The starting design is a nanobody directed at an HTH merR-type domain-containing protein from the Terrabacteria group.

Target sequence: MDKNQPLYVISIAAELVGMHPQTLRLYERIGLIKPRRSERKTRLYSDEDIERLRKIQHLTQDLGVNLAGAEVILGMIGKLDTMRQEMEQEMEQMREEMEEEVRRIKQRFEGESVEEI

Starting nanobody: QVQLQESGGGLVQPGGSLRLSCAASGRTFNVRHSSWFRQAPGKEREFVAVATWTTGKTFYADSVQGRFTVSRDDAKNTVYLQMNSLKPEDTAVYYCAINIKLSPLGSRHYWGQGTQVTVSS

Modelled complex:
């Protein structure tokens, strides 16, 4: 989650995605999006929220998926992203461990050469 | 990868004008919208203005409506914020942001580093 994303009030967010503000309120009410609240309790939509709104629009208008189906599909995409991130972290840890082992081997090899001289 | 560089900030007296520039470099195709935000010391970053590239519409925060204008120069990959009738309350670091379409369903935002605007007598 990017904490420093651009944030927009509902009227601006609606214009950016080409939806009516009431549609955005509906999507919040049924749990498809969860905008932040300002200090004054105003809804603030991030670029991630706007991207999610565009995905919902594509699923419902272009592909004919109902809102329940859209929620399931978006949930599955989120799970796949989580799995991908976990795999990337595991691969990075393995890479770091391999590099450290190579360094240990090089140190032994270089130290052995010095002792023989 | 896209990098944004703001310029044009400075010190100005109340009632004066400044024009901020936001120059984009790198892969800047398919910009969906460009926006300006500002942050005064001790306050949260707040929306100032946004321009959509697909419809050509612009939108402004109430506090700047009628005084600020967003424009662009596509040949230079640069977005401008013309600020007129400046007030001490406009003092802040101004940031530009752009949103670039990566695919029909995907996009990415980028922030500039900010430029200081100080309005004082």
């Amino acid at each position: 989650m990017d904490k420093n994303q651009p944030l927009y009030v509902i009227s601006i967010a609606a214009e950016l995605v080409g939806m009516h503000p009431q549609t955005l309120r509906l999507y919040e009410r049924i749990g498809l999006i969860k905008p932040r609240r300002s200090e004054r309790k105003t809804r603030l939509y991030s670029d991630e929220d706007i991207e999610r709104l565009r995905k919902i629009q594509h699923l419902t208008q272009d592909l004919g998926v109902n809102l329940a189906g859209a929620e399931v599909i978006l949930g599955m995409i989120g799970k796949l992203d989580t799995m991908r991130q976990e795999m990337e972290q595991e691969m990075e840890q393995m890479r770091e461990e391999m590099e450290e082992e190579v360094r240990r081997i090089k140190q032994r090899f270089e130290g052995e050469s010095v002792e023989e001289i | 990868q896209v990098q944004l560089q703001e310029s044009g900030g400075g010190l100005v007296q109340p009632g004066g004008s400044l024009r901020l520039s936001c120059a984009a470099s790198g892969r800047t195709f398919n910009v969906r919208h460009s926006s300006w935000f500002r942050q005064a010391p001790g306050k949260e970053r707040e929306f100032v203005a946004v321009a959509t590239w697909t419809t050509g519409k612009t939108f402004y925060a109430d506090s700047v409506q009628g005084r600020f204008t967003v424009s662009r120069d596509d040949a230079k990959n640069t977005v401008y914020l013309q600020m007129n009738s400046l007030k001490p309350e406009d003092t802040a670091v101004y940031y530009c942001a752009i949103n670039i379409k990566l695919s029909p369903l995907g996009s990415r935002h980028y922030w500039g580093q900010g430029t200081q605007v100080t309005v004082s007598s």

All structures and outcomes here are computed, with effects on binding judged from models of the complex and not from measurements. Residues are numbered sequentially along each chain, without an antibody scheme.

The binder's framework residues Phe37, Phe47 and Trp111 cover the target's N-terminal stretch, between Asn4 and Ile12. In CDR2, Phe59 lies against target Ile12 and Glu15. Binder His33 in CDR1, along with Asn99 and His109 in CDR3, hydrogen-bonds to target Asp47.

## Step 1

The swaps are p.Ser35Asn/p.Leu105His. Ser35 in CDR1 hydrogen-bonds to target Tyr8, and Leu105 in CDR3 rests against target Lys55 and His58. The variant comes out far behind the starting design in the prediction. It cannot be placed reliably on the target, so contacts offer no explanation.

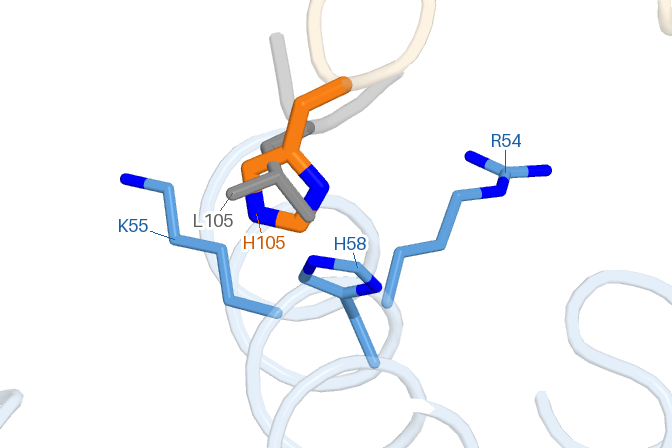
The p.Leu105His swap beside target Arg54, Lys55 and His58, with the old side chain gray, the new one orange and target residues blue. Dashes in these pictures mark polar contacts in a single prediction; the text counts only contacts that most of the models share.

## Step 2

In p.Thr52Asp/p.Ser103Tyr, CDR2's Thr52 only grazes target Leu16, and CDR3's Ser103 has no lasting partner. The modelled interaction gets stronger, making this the incumbent, the design on which further swaps are built. Asp52 settles against target Leu16, while Tyr103 stays unengaged. Binder Arg32 gains a salt bridge to target Glu51 as binder Lys57 loses one to target Glu15, so the benefit may be partly indirect.

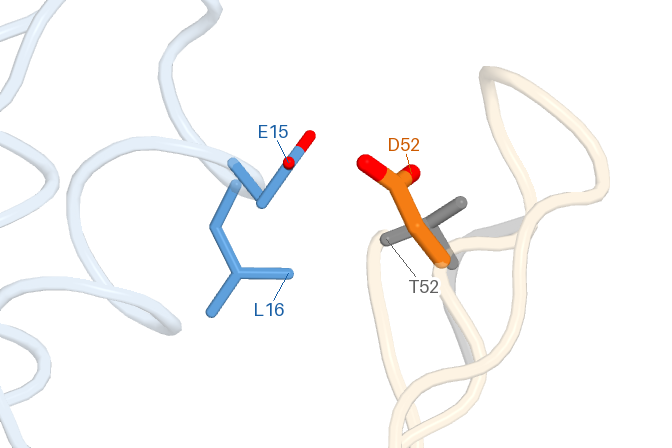
The p.Thr52Asp swap near target Glu15 and Leu16, with the old binder overlaid on the new pose.

## Step 3

Next comes p.Val50Met/p.Arg108Lys. Val50 in CDR2 touches target Tyr8 and Leu16, whereas Arg108 in CDR3 makes no consistent contact. The pair falls behind in the prediction. Lys108 is likewise free, and Met50 keeps only target Leu16, suggesting that compact valine fits better beside the tyrosine.

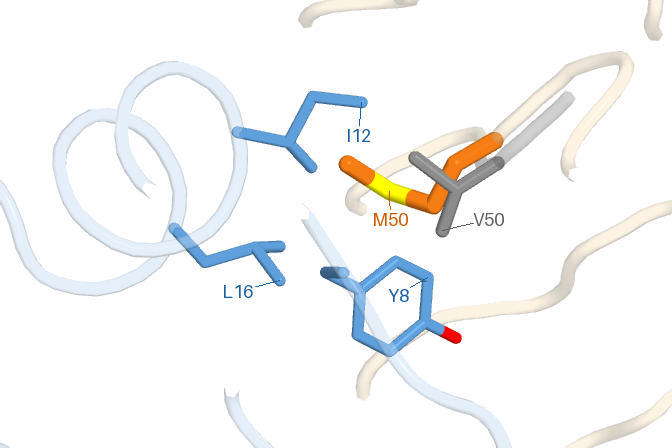
The p.Val50Met swap among target Tyr8, Ile12 and Leu16.

## Step 4

With p.Phe59Thr/p.Ala97Thr, the binder replaces a ring lying on target Ile12 and Glu15, and a CDR3 alanine that brushes target Pro6. The modelled interaction weakens. Thr97 meets the proline more fully and binder Lys57 regains its salt bridge, but Thr59 loses target Glu15. Threonine may offer too little nonpolar surface for this helix.

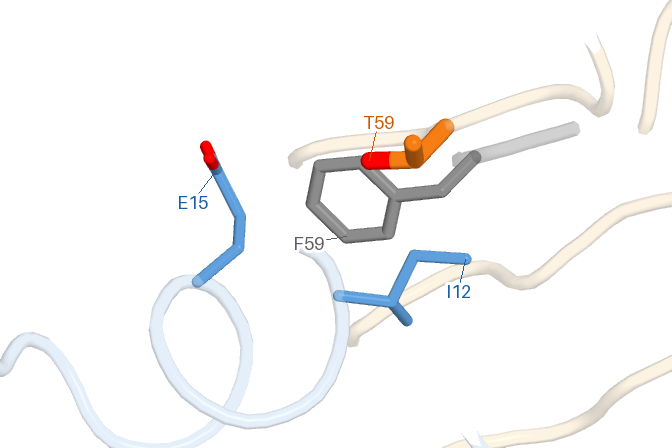
The p.Phe59Thr swap beside target Ile12 and Glu15.

## Step 5

The swaps p.Phe59Tyr/p.Ser107Thr alter the same ring and a CDR3 serine at the fringe of target Asp47 and Glu51. The prediction is about level, and the incumbent stays. Tyr59 loses target Ile12 while Thr107 leans on target Glu48 and Glu51, changes that may cancel.

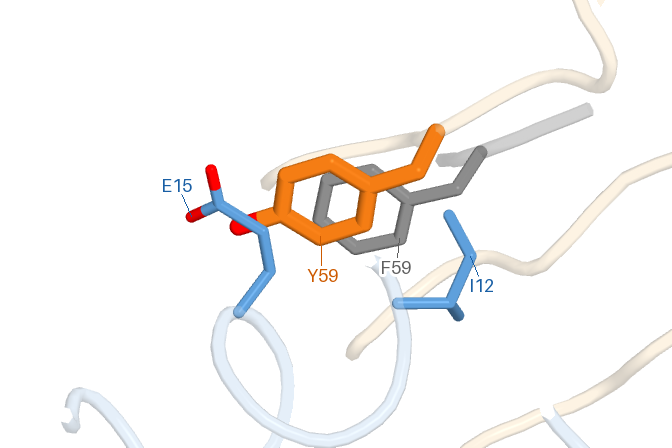
The p.Phe59Tyr swap beside target Ile12 and Glu15.

## Step 6

This step makes p.Arg32Tyr/p.Val50Pro. Arg32 in CDR1 pairs with target Glu51 and lies along target Arg54; Val50 touches target Tyr8 and Leu16. The variant lands far behind in the prediction, with no dependable placement. Proline may disturb the binder's strand, though neither swap is tested alone.

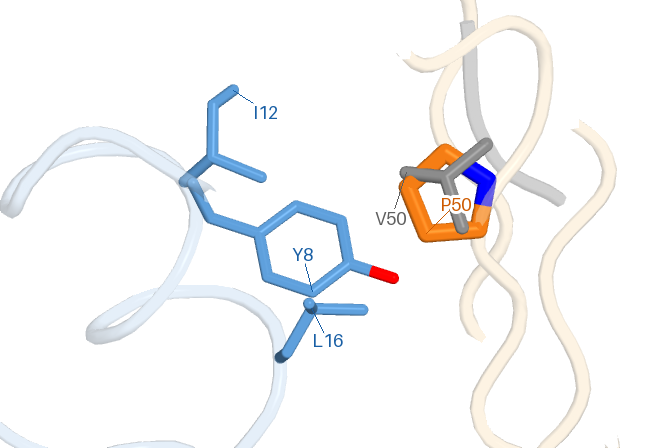
The p.Val50Pro swap near target Tyr8, Ile12 and Leu16.

## Step 7

In p.Arg32Lys/p.Leu105Arg/p.Ser107Pro, the outgoing arginine pairs with target Glu51, the leucine touches target Ile77, and the serine skims target Asp47 and Glu51. The modelled interaction gets much weaker. Arg105 bridges to target Glu88 and Pro107 meets target Glu51, but Lys32 forms no salt bridge and binder Val50 leaves target Tyr8. The new charge pair apparently cannot offset the losses.

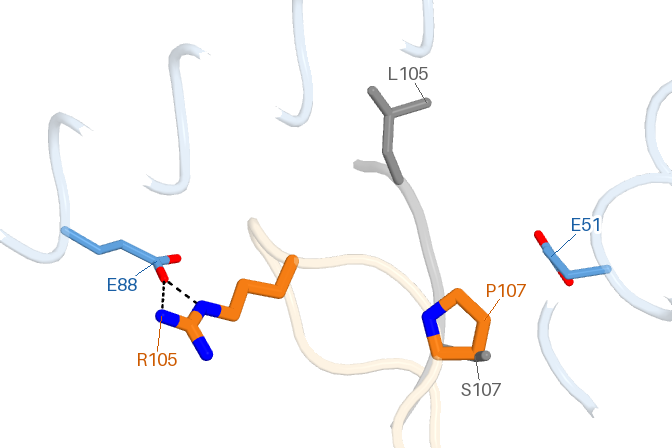
The p.Leu105Arg/p.Ser107Pro swaps with target Glu51 and Glu88, the old binder overlaid on the new pose.

## Step 8

The CDR3 swaps p.Pro104Asp/p.Gly106Arg replace residues in faint contact, the proline with target Arg84 and the glycine with target Glu51 and Lys55. The variant comes out ahead in the prediction and becomes the incumbent. Asp104 only grazes target Lys55, but Arg106 forms a salt bridge with target Asp81. That pairing plausibly helps, despite the positive target Arg84 nearby.

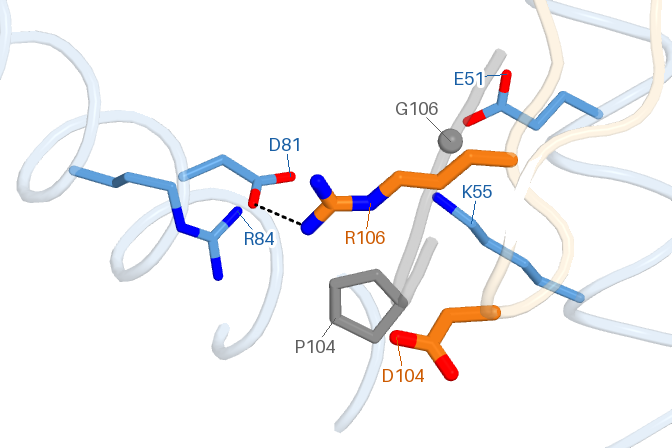
The p.Pro104Asp/p.Gly106Arg swaps with target Glu51, Lys55, Asp81 and Arg84.

## Step 9

Here the swaps are p.His33Arg/p.Phe59Leu/p.Asn99Ser. His33 and Asn99 hydrogen-bond to target Asp47, His33 also touches target Leu16, and Phe59 covers target Ile12 and Glu15. The modelled interaction strengthens, and all three carry forward.

The pose shifts, with Arg33 forming salt bridges to target Asp47 and Glu51. Leu59 adds target Leu16 to the ring's former contacts, and Ser99 keeps the hydrogen bond. Binder Arg32 and Asp52 pair with target Glu51 and Arg54 respectively, although binder Ser35 loses its bond to target Tyr8. Better charge matching along the helix is a likely reason, but no single swap can be credited.

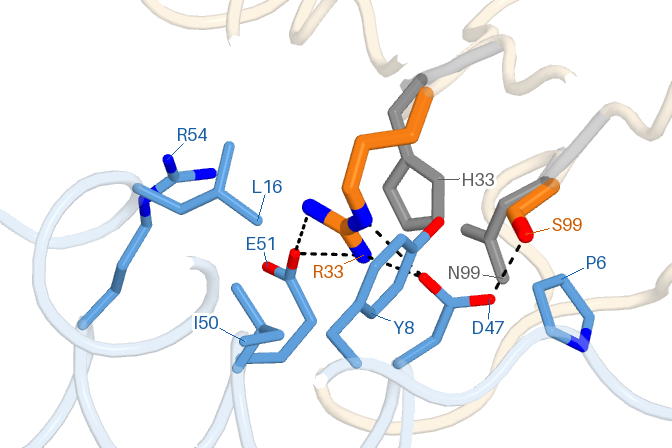
The p.His33Arg/p.Asn99Ser swaps near target Asp47, Ile50, Glu51 and Arg54, with the old binder overlaid on the new pose.

## Step 10

The pair p.Arg33Pro/p.Tyr103Phe replaces that bridging arginine and a tyrosine that now lies along target Asp81, Arg84 and Gln85, hydrogen-bonding to target Glu88. In the prediction it comes out behind. Phe103 keeps the packing without the hydrogen bond, while Pro33 hardly reaches target Asp47. The missing polar contacts probably account for the decline.

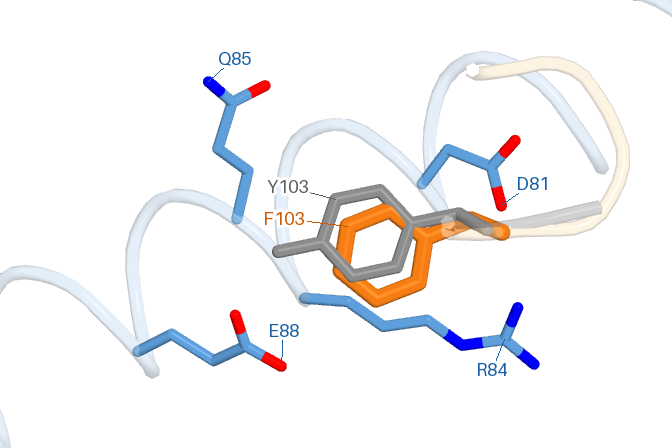
The p.Tyr103Phe swap against target Asp81, Arg84, Gln85 and Glu88.

## Step 11

In p.Asp52Glu/p.Ala97Val, the aspartate touches target Leu16 and pairs with target Arg54, and the alanine brushes target Pro6. The modelled interaction is essentially unchanged, so neither swap is kept. Val97 sits against the proline and Glu52 preserves the salt bridge, suggesting that either acid can serve.

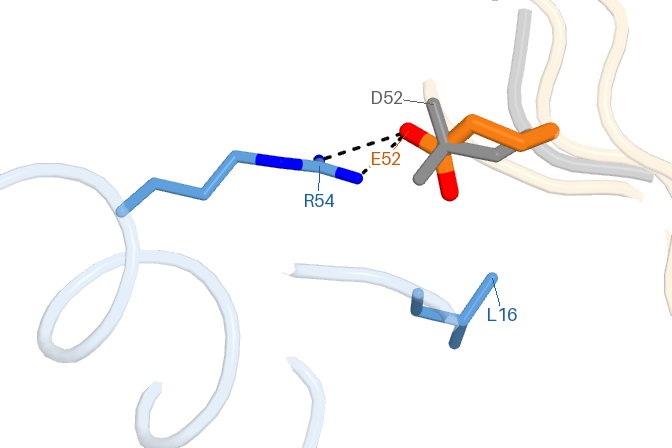
The p.Asp52Glu swap beside target Leu16 and Arg54.

## Step 12

Next is p.Arg106Ala/p.His109Lys. Arg106 hydrogen-bonds to target Thr82 and Gln85, and through its backbone to target Asp81. His109 touches target Gln5 and Pro6 and bonds to target Asp47. The prediction is a near tie, leaving the incumbent in place. Ala106 retains the backbone bond, and Lys109 trades target Asp47 for a salt bridge to target Glu48. The arginine side chain may be dispensable in this pose.

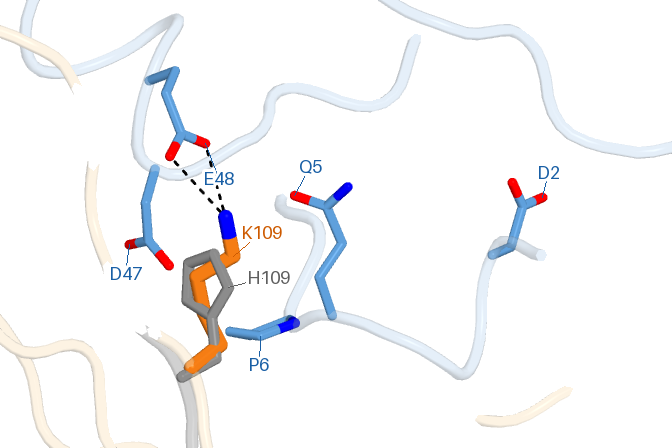
The p.His109Lys swap near target Gln5, Pro6, Asp47 and Glu48.

## Step 13

The swaps p.Tyr103Asp/p.Leu105Val remove the ring spanning target Asp81 to Glu88 and shorten a leucine nestled among target Glu51, Arg52 and Ile77. A weaker modelled interaction results. Asp103 pairs with target Arg84 but sits near the like charge of target Asp81, and Val105 reaches only target Glu48. Lost packing seems to outweigh the added salt bridging.

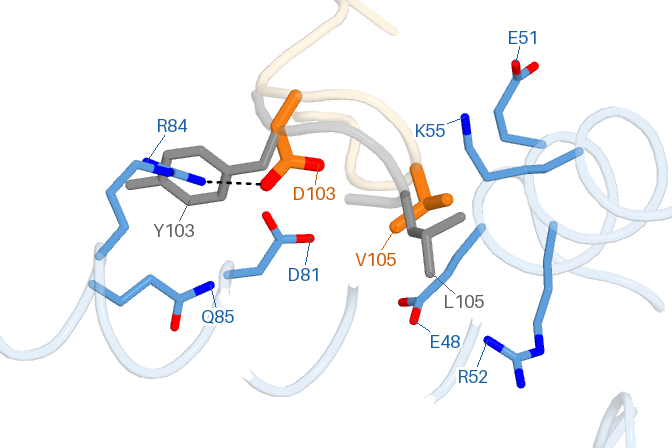
The p.Tyr103Asp/p.Leu105Val swaps near target Glu48, Glu51, Arg52, Asp81 and Arg84.

## Step 14

With p.Leu59Val/p.Arg106Gln, the changes fall on the leucine covering target Ile12, Glu15 and Leu16 and the arginine bonded to target Asp81, Thr82 and Gln85. The prediction scarcely moves, and the incumbent remains. Val59 keeps the same partners and Gln106 keeps the backbone bond, which may be all these positions need.

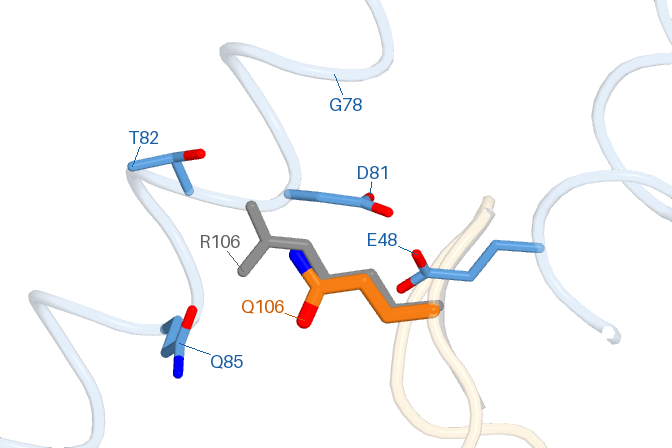
The p.Arg106Gln swap near target Asp81, Thr82 and Gln85.

## Step 15

This step makes p.Ser99Lys/p.Tyr103Phe. Ser99 hydrogen-bonds to target Asp47, and Tyr103 to target Glu88. The variant drops far behind in the prediction. Lys99 pairs with target Glu51, binder Arg32 loses that partner, and Phe103 loses its hold on the target. Since the same phenylalanine stays packed in step 10, the long lysine may be upsetting the arrangement.

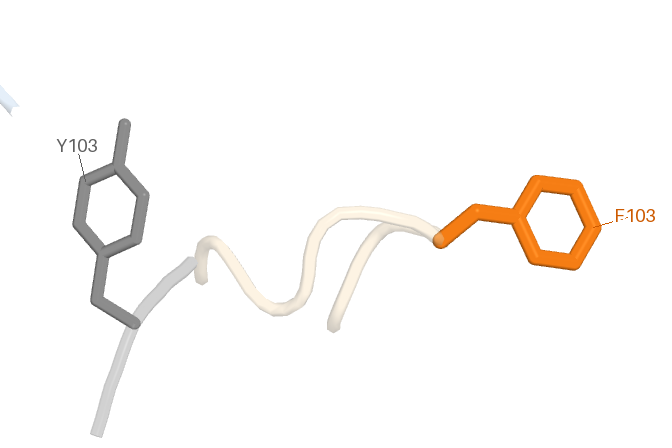
The p.Tyr103Phe swap, with the old binder overlaid on the new pose and no target residue near enough to draw.

## Step 16

In p.Asp104Val/p.Leu105Lys, both outgoing residues touch target Ile77 and bond through their backbones to target Asp81, and Asp104 also pairs with target Arg84. The modelled interaction weakens sharply. Those contacts vanish, leaving Val104 on target Lys55 and Lys105 near target Arg52. Charge repulsion and a dislodged loop are plausible causes.

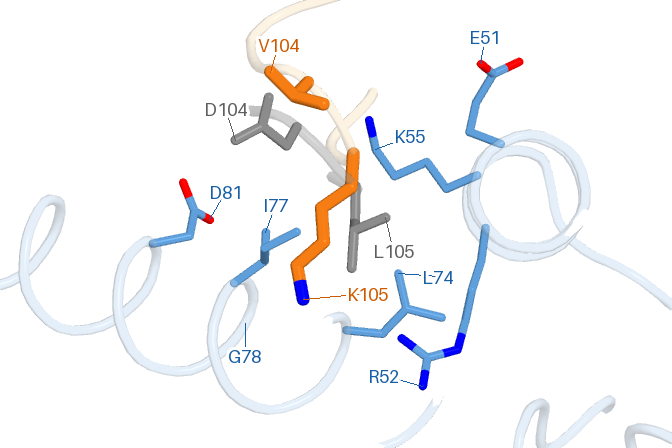
The p.Asp104Val/p.Leu105Lys swaps near target Arg52, Lys55, Ile77 and Asp81.

## Step 17

The swaps are p.Ser35Leu/p.Asp52Tyr. Ser35 lightly touches target Pro6 and Tyr8, while Asp52 meets target Leu16 and pairs with target Arg54. The prediction puts the variant far behind and finds no trustworthy pose. Crowding or the missing charge could be responsible, but there are no contacts to confirm either.

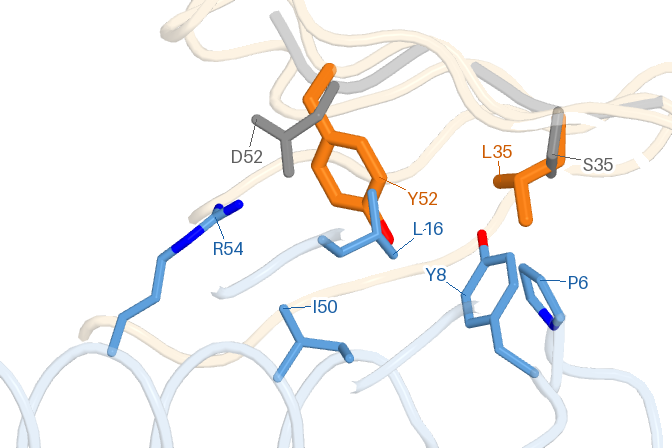
The p.Ser35Leu/p.Asp52Tyr swaps near target Pro6, Tyr8, Leu16 and Arg54, with the variant overlaid on the earlier pose.

## The resulting design

The best design is the incumbent from step 9, carrying p.His33Arg/p.Thr52Asp/p.Phe59Leu/p.Asn99Ser/p.Ser103Tyr/p.Pro104Asp/p.Gly106Arg. It comes out far ahead of the start in the prediction, with a confidently modelled interface.

Final sequence: QVQLQESGGGLVQPGGSLRLSCAASGRTFNVRRSSWFRQAPGKEREFVAVADWTTGKTLYADSVQGRFTVSRDDAKNTVYLQMNSLKPEDTAVYYCAISIKLYDLRSRHYWGQGTQVTVSS

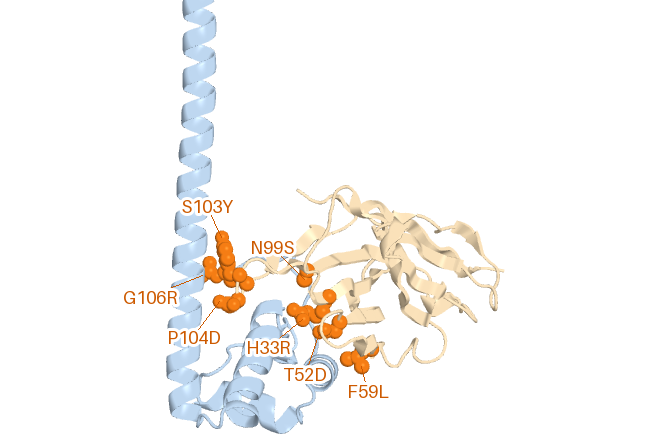
The whole final complex, with the target pale blue, the binder pale orange and side chains that differ from the start as orange spheres.

The predictions favor a binder that covers three patches, although every preference is inferred from grouped swaps. The target's Pro6, Tyr8, Ile12 and Leu16 suit nonpolar binder residues: Phe37, Phe47, Trp111, a compact Val50, and leucine or valine at 59. The target's Asp47, Glu51 and Arg54 suit complementary partners: arginines at binder positions 32 and 33, an acid at 52, and a small hydrogen-bonding residue at 99. The target helix from Ile77 to Glu88 suits binder Tyr103, Asp104 and Leu105, with CDR3 backbone bonds to target Asp81, while the side chain at binder position 106 can vary once that pose is reached.

On the binder, the predictions argue against larger residues at 35, proline at 33 or 50, tyrosine at 52, lysine at 99, and a shorter or positively charged side chain at 105. They do not reward a new salt bridge that comes at the cost of established packing.